Student: The target is a bacterial VOC family protein: MKLRTDEFLFFSLNLPAARDYYINVLGCSLLGEEDWGFCLLSLPDGARIGLMHPRNWSGWREGESLPEPVLCLRTDDLDTALAQLRERGASCSEPDGQPGQARGCRLTDPDGRTIYLFEDPAEPC

The starting binder is a nanobody, numbered sequentially rather than by an antibody scheme: QVQLQESGGGLVQAGGSLRLSCAASGNNFTDTTMGWYRQAPGKEREFVAAIDPIGNTLYADSVKGRFTISRDNAKNTVYLQMNSLKPEDTAVYYCAAGEGSSFLFLYWGQGTQVTVSS

How does it sit?

Tutor: Every structure and outcome here is computed, with no experiment behind it. CDR2 lies across the target's Tyr116, Phe118 and the loop from Asn56 to Ser58. CDR3 covers a hydrophobic patch around target Trp36 and Phe38, helped by the framework, while CDR1 reaches target Arg103 and Pro121.

Student: The first candidate puts glutamate in place of the binder's Asp31 and isoleucine in place of Phe103. Is binding stronger or weaker?

Tutor: Much weaker, by prediction. Phe103 normally nestles among target Trp36, Phe38, Met52 and Trp57. Isoleucine may fill that aromatic patch poorly, but the candidate has no reliable pose to inspect.

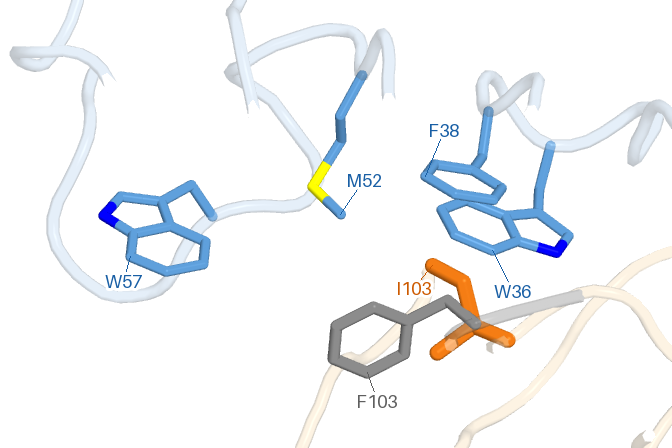
Isoleucine in place of Phe103 beside target Trp36, Phe38, Met52 and Trp57, with the old side chain gray, the new orange and the target blue. In every panel, a dashed line is a polar contact in that particular model; only those that persist from model to model count as bonds in the text.

Student: Would it bind better or worse with serine in place of the binder's Asn56 and tryptophan in place of Tyr59?

Tutor: Worse, the prediction says. Serine keeps the hydrogen bond to target Tyr116 but loses target Arg106 and Trp57, probably for lack of reach. Tryptophan preserves backbone bonding to target Asn56 while giving up packing against target Ser58.

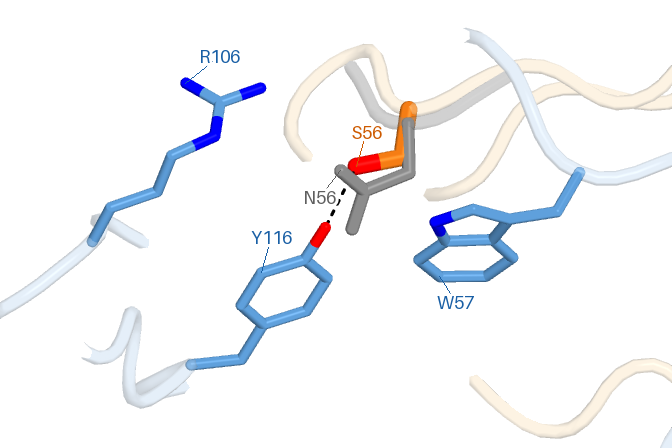
Serine in place of binder Asn56, near target Trp57, Arg106 and Tyr116.

Student: Is serine in place of Thr30, with glycine in place of Ile54, worth pursuing?

Tutor: No, predicted binding is far worse, and its placement is uncertain. Thr30 originally meets target Arg103, and Ile54 rests on target Gly104, Cys105, Tyr116 and Phe118. Glycine would leave that surface uncovered.

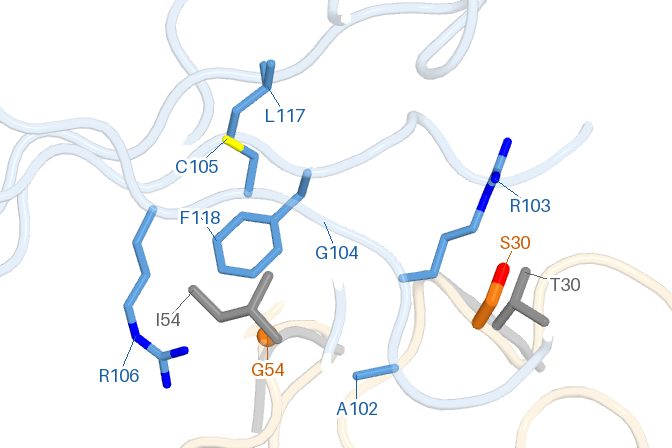
Glycine in place of Ile54 and serine in place of Thr30, overlaid on the starting pose near target Arg103, Cys105 and Phe118.

Student: Stronger or weaker with glutamine in place of Pro53 and aspartate in place of Gly100?

Tutor: Weaker, as modelled. Aspartate gains a salt bridge to target Arg48, but position 53 loses its backbone hydrogen bond with target Arg103, and CDR1 sheds packing. Those losses may outweigh the new charge pair.

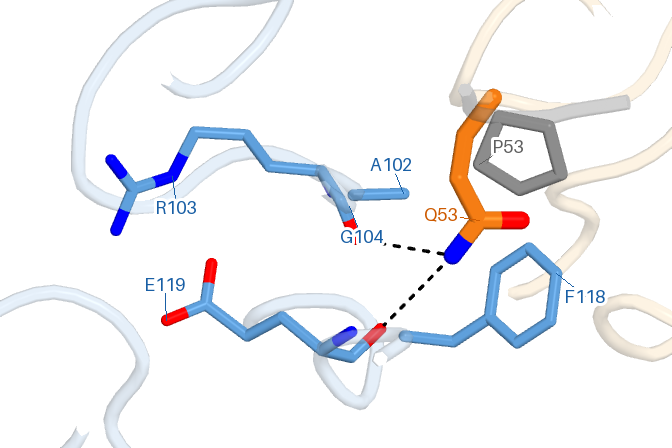
Glutamine in place of Pro53, beside target Ala102, Arg103 and Phe118.

Student: Would the nanobody bind better or worse with glycine in place of Asn28 and glutamine in place of Ile54?

Tutor: Far worse in prediction, with no convincing pose. Asn28 only grazes target Pro121 and Ala122, so I suspect the polar glutamine, which replaces a well-packed hydrophobic side chain.

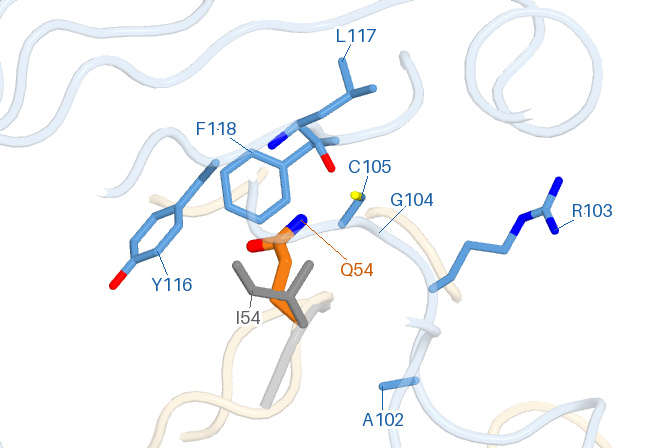
Glutamine in place of Ile54, overlaid on the starting pose near target Cys105, Tyr116 and Phe118.

Student: Is there promise in tyrosine in place of Asn27 with glycine in place of Ile54?

Tutor: No, expected binding falls sharply, again without a dependable pose. Asn27 is peripheral, brushing target Ala122 and Glu123. Removing Ile54 is the common thread in three large setbacks, although it never changes alone.

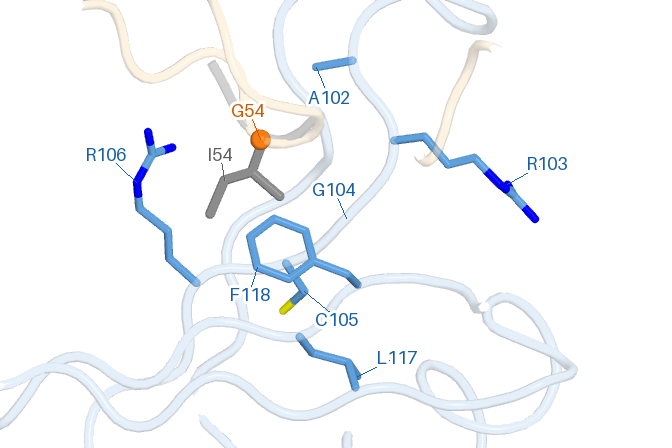
Glycine in place of Ile54, overlaid on the starting pose near target Gly104, Cys105 and Phe118.

Student: Take asparagine in place of Ser101 and glycine in place of Ser102. Stronger or weaker?

Tutor: Predicted to be much weaker, and it cannot be placed confidently. Ser101 hydrogen-bonds to target Asp6 beside target Phe118, while Ser102 makes little contact. Asparagine might crowd that spot, or glycine might loosen the loop.

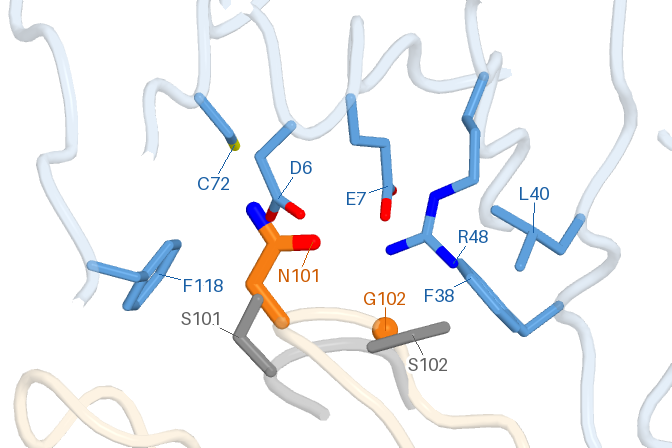
Asparagine in place of Ser101 and glycine in place of Ser102, overlaid on the starting pose near target Asp6, Phe38 and Phe118.

Student: Better or worse with isoleucine in place of both Asp31 and Pro53?

Tutor: Better, by prediction, so this replaces the starting design as the incumbent. The pose shifts. Ile53 lacks proline's backbone bond to target Arg103 but packs against target Gly97, Ala102, Arg103 and Phe118. Position 31 leaves target Glu119, Asp120 and Pro121, and binder Asn76 gains a hydrogen bond to target Gln101. Broader packing could help, as could removing an acid from acidic neighbours.

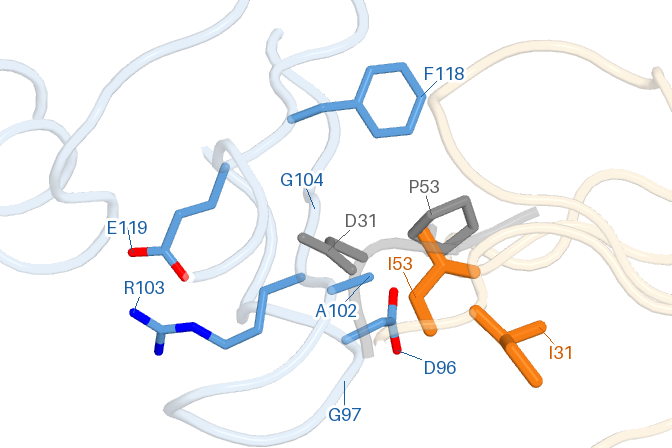
Isoleucine in place of Pro53 and Asp31, with target Gly97, Ala102, Arg103 and Phe118.

Student: From there, is tyrosine in place of Thr30, with serine in place of Ile31, worth pursuing?

Tutor: Yes, computed binding improves, making this the incumbent, with Ile53 retained. Tyrosine meets target Pro121 as threonine does, and position 31 still only skims target Ala102. Binder Thr32 now reaches target Phe118, and Ile53 reaches target Asp96. An aromatic ring often sits well against proline, though either change could be responsible.

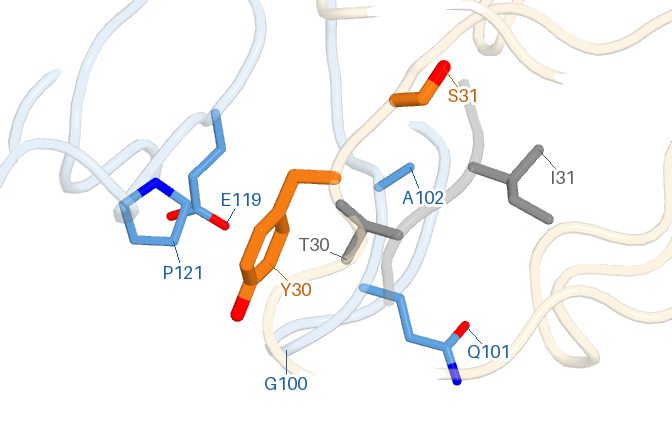
Tyrosine in place of Thr30 and serine in place of Ile31, near target Ala102 and Pro121.

Student: Stronger or weaker with tryptophan in place of Tyr30 and leucine in place of Phe103?

Tutor: Much weaker than the incumbent, as modelled. Tryptophan still touches target Pro121, whereas leucine keeps target Trp36 and Phe38 but loses Met52. Together with the earlier isoleucine, this suggests the patch prefers a broad aromatic ring.

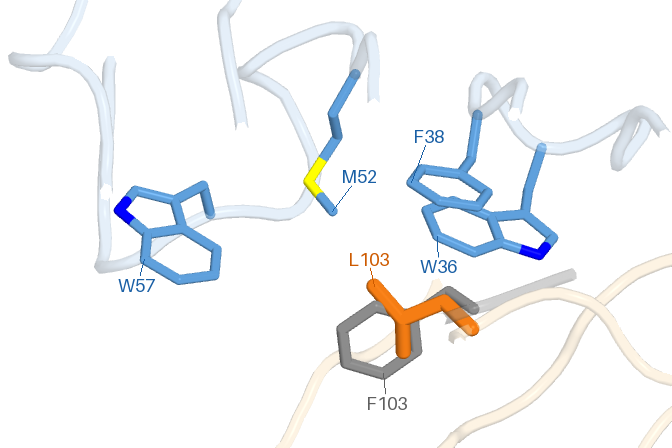
Leucine in place of Phe103, among target Trp36, Phe38, Met52 and Trp57.

Student: Would it bind better or worse with alanine in place of Ile53 and lysine in place of Ser101?

Tutor: Far worse is the prediction. Alanine gives up the packing along target Asp96, Gly97, Ala102 and Arg103. Lysine retains target Phe118 but loses target Cys72 and the hydrogen bonds to Asp6. An opposite charge nearby doesn't guarantee a salt bridge.

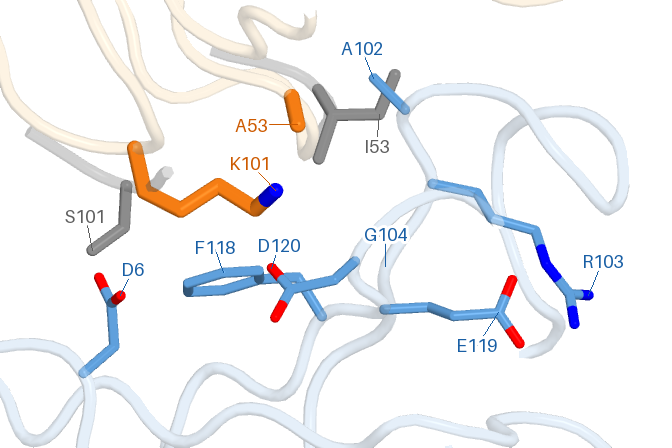
Lysine in place of Ser101 and alanine in place of Ile53, with target Asp6, Arg103 and Phe118.

Student: Is valine in place of Ile53, with tyrosine in place of Phe105, worth keeping?

Tutor: No, predicted binding drops steeply. Valine touches target Arg103 and Phe118 but misses Asp96, Gly97 and Ala102, plausibly because it is shorter. Position 105 also loses its hydrogen bond to target Glu34, a reminder that backbone contacts can be disturbed too.

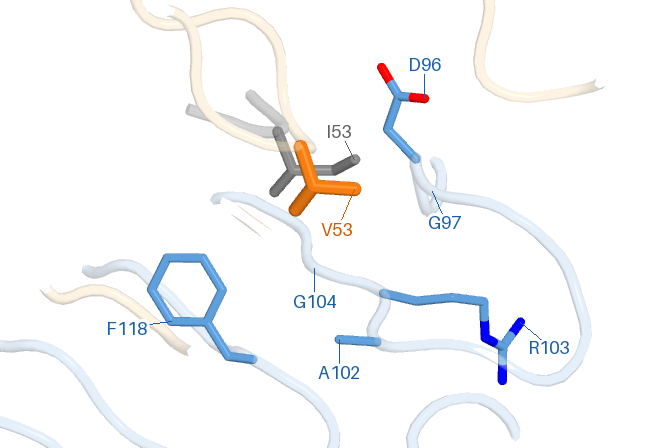
Valine in place of Ile53, near target Asp96, Gly97, Arg103 and Phe118.

Student: Serine in place of Tyr30 and aspartate in place of Ser31: stronger or weaker?

Tutor: Weaker, computationally. Serine scarcely reaches target Pro121, and binder Thr32 loses target Phe118. Aspartate remains marginal beside target Ala102, so the missing ring seems the likelier cause.

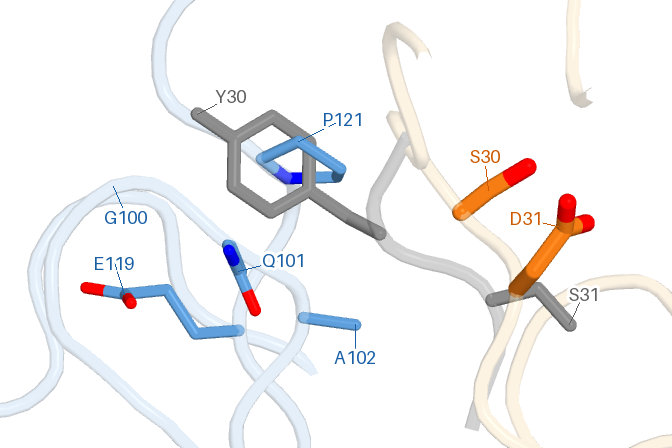
Serine in place of Tyr30 and aspartate in place of Ser31, near target Ala102 and Pro121.

Student: Better or worse with lysine in place of Leu58 and methionine in place of Phe105?

Tutor: It is expected to bind far worse, and no trustworthy pose emerges. Leu58 sits among target Trp36, Met52, Asn56 and Trp57, where burying a charge is probably costly. Methionine might also disturb the backbone bond to target Glu34.

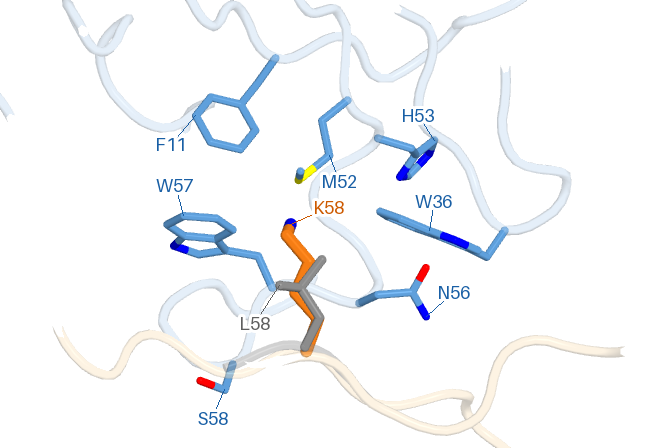
Lysine in place of Leu58, overlaid on the incumbent's pose near target Trp36, Met52 and Trp57.

Student: Is isoleucine in place of Tyr30, with asparagine in place of Thr32, worth pursuing?

Tutor: No, modelled binding is worse. Asparagine keeps threonine's contact with target Phe118, but isoleucine merely brushes target Asp120 and Pro121. Again, the lost packing against proline may matter.

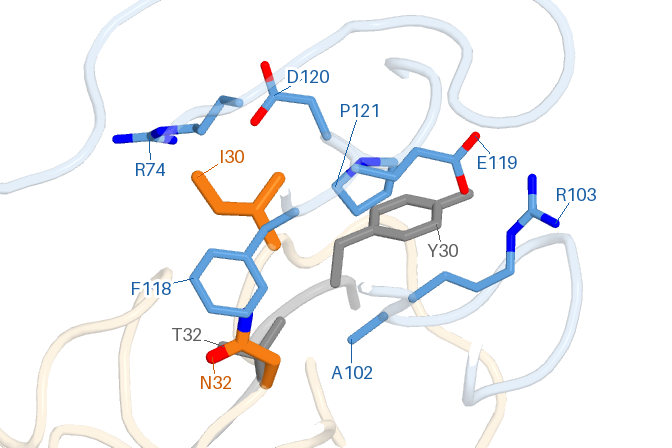
Isoleucine in place of Tyr30 and asparagine in place of Thr32, near target Phe118, Asp120 and Pro121.

Student: Which design comes out best overall?

Tutor: The predictions favor the incumbent, which differs from the start by Tyr30, Ser31 and Ile53: QVQLQESGGGLVQAGGSLRLSCAASGNNFYSTTMGWYRQAPGKEREFVAAIDIIGNTLYADSVKGRFTISRDNAKNTVYLQMNSLKPEDTAVYYCAAGEGSSFLFLYWGQGTQVTVSS

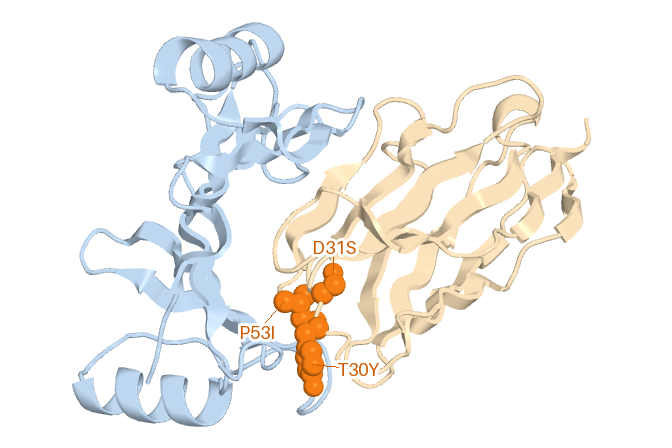
The whole final complex, target pale blue and binder pale orange, with side chains that differ from the start as orange spheres.

Student: So what does this target want from a binder?

Tutor: Because the changes come in pairs, individual preferences are inferences. The predictions favor a hydrophobic core: aromatic Phe103 and nonpolar Leu58 against target Trp36 and Met52, with Ile54 against target Cys105 and Tyr116. Around it, they favor Ile53 reaching along the target loop from Asp96 to Arg103, and Tyr30 on target Pro121. Hydrogen bonds complete the fit, from small, polar Ser101 to target Asp6, binder Asn56 to target Tyr116, and Phe105's backbone to target Glu34. They disfavor shrinking Ile53 or Ile54, putting glutamine at either position, removing the ring at 30 or 103, enlarging Ser101, and placing a charge at 58.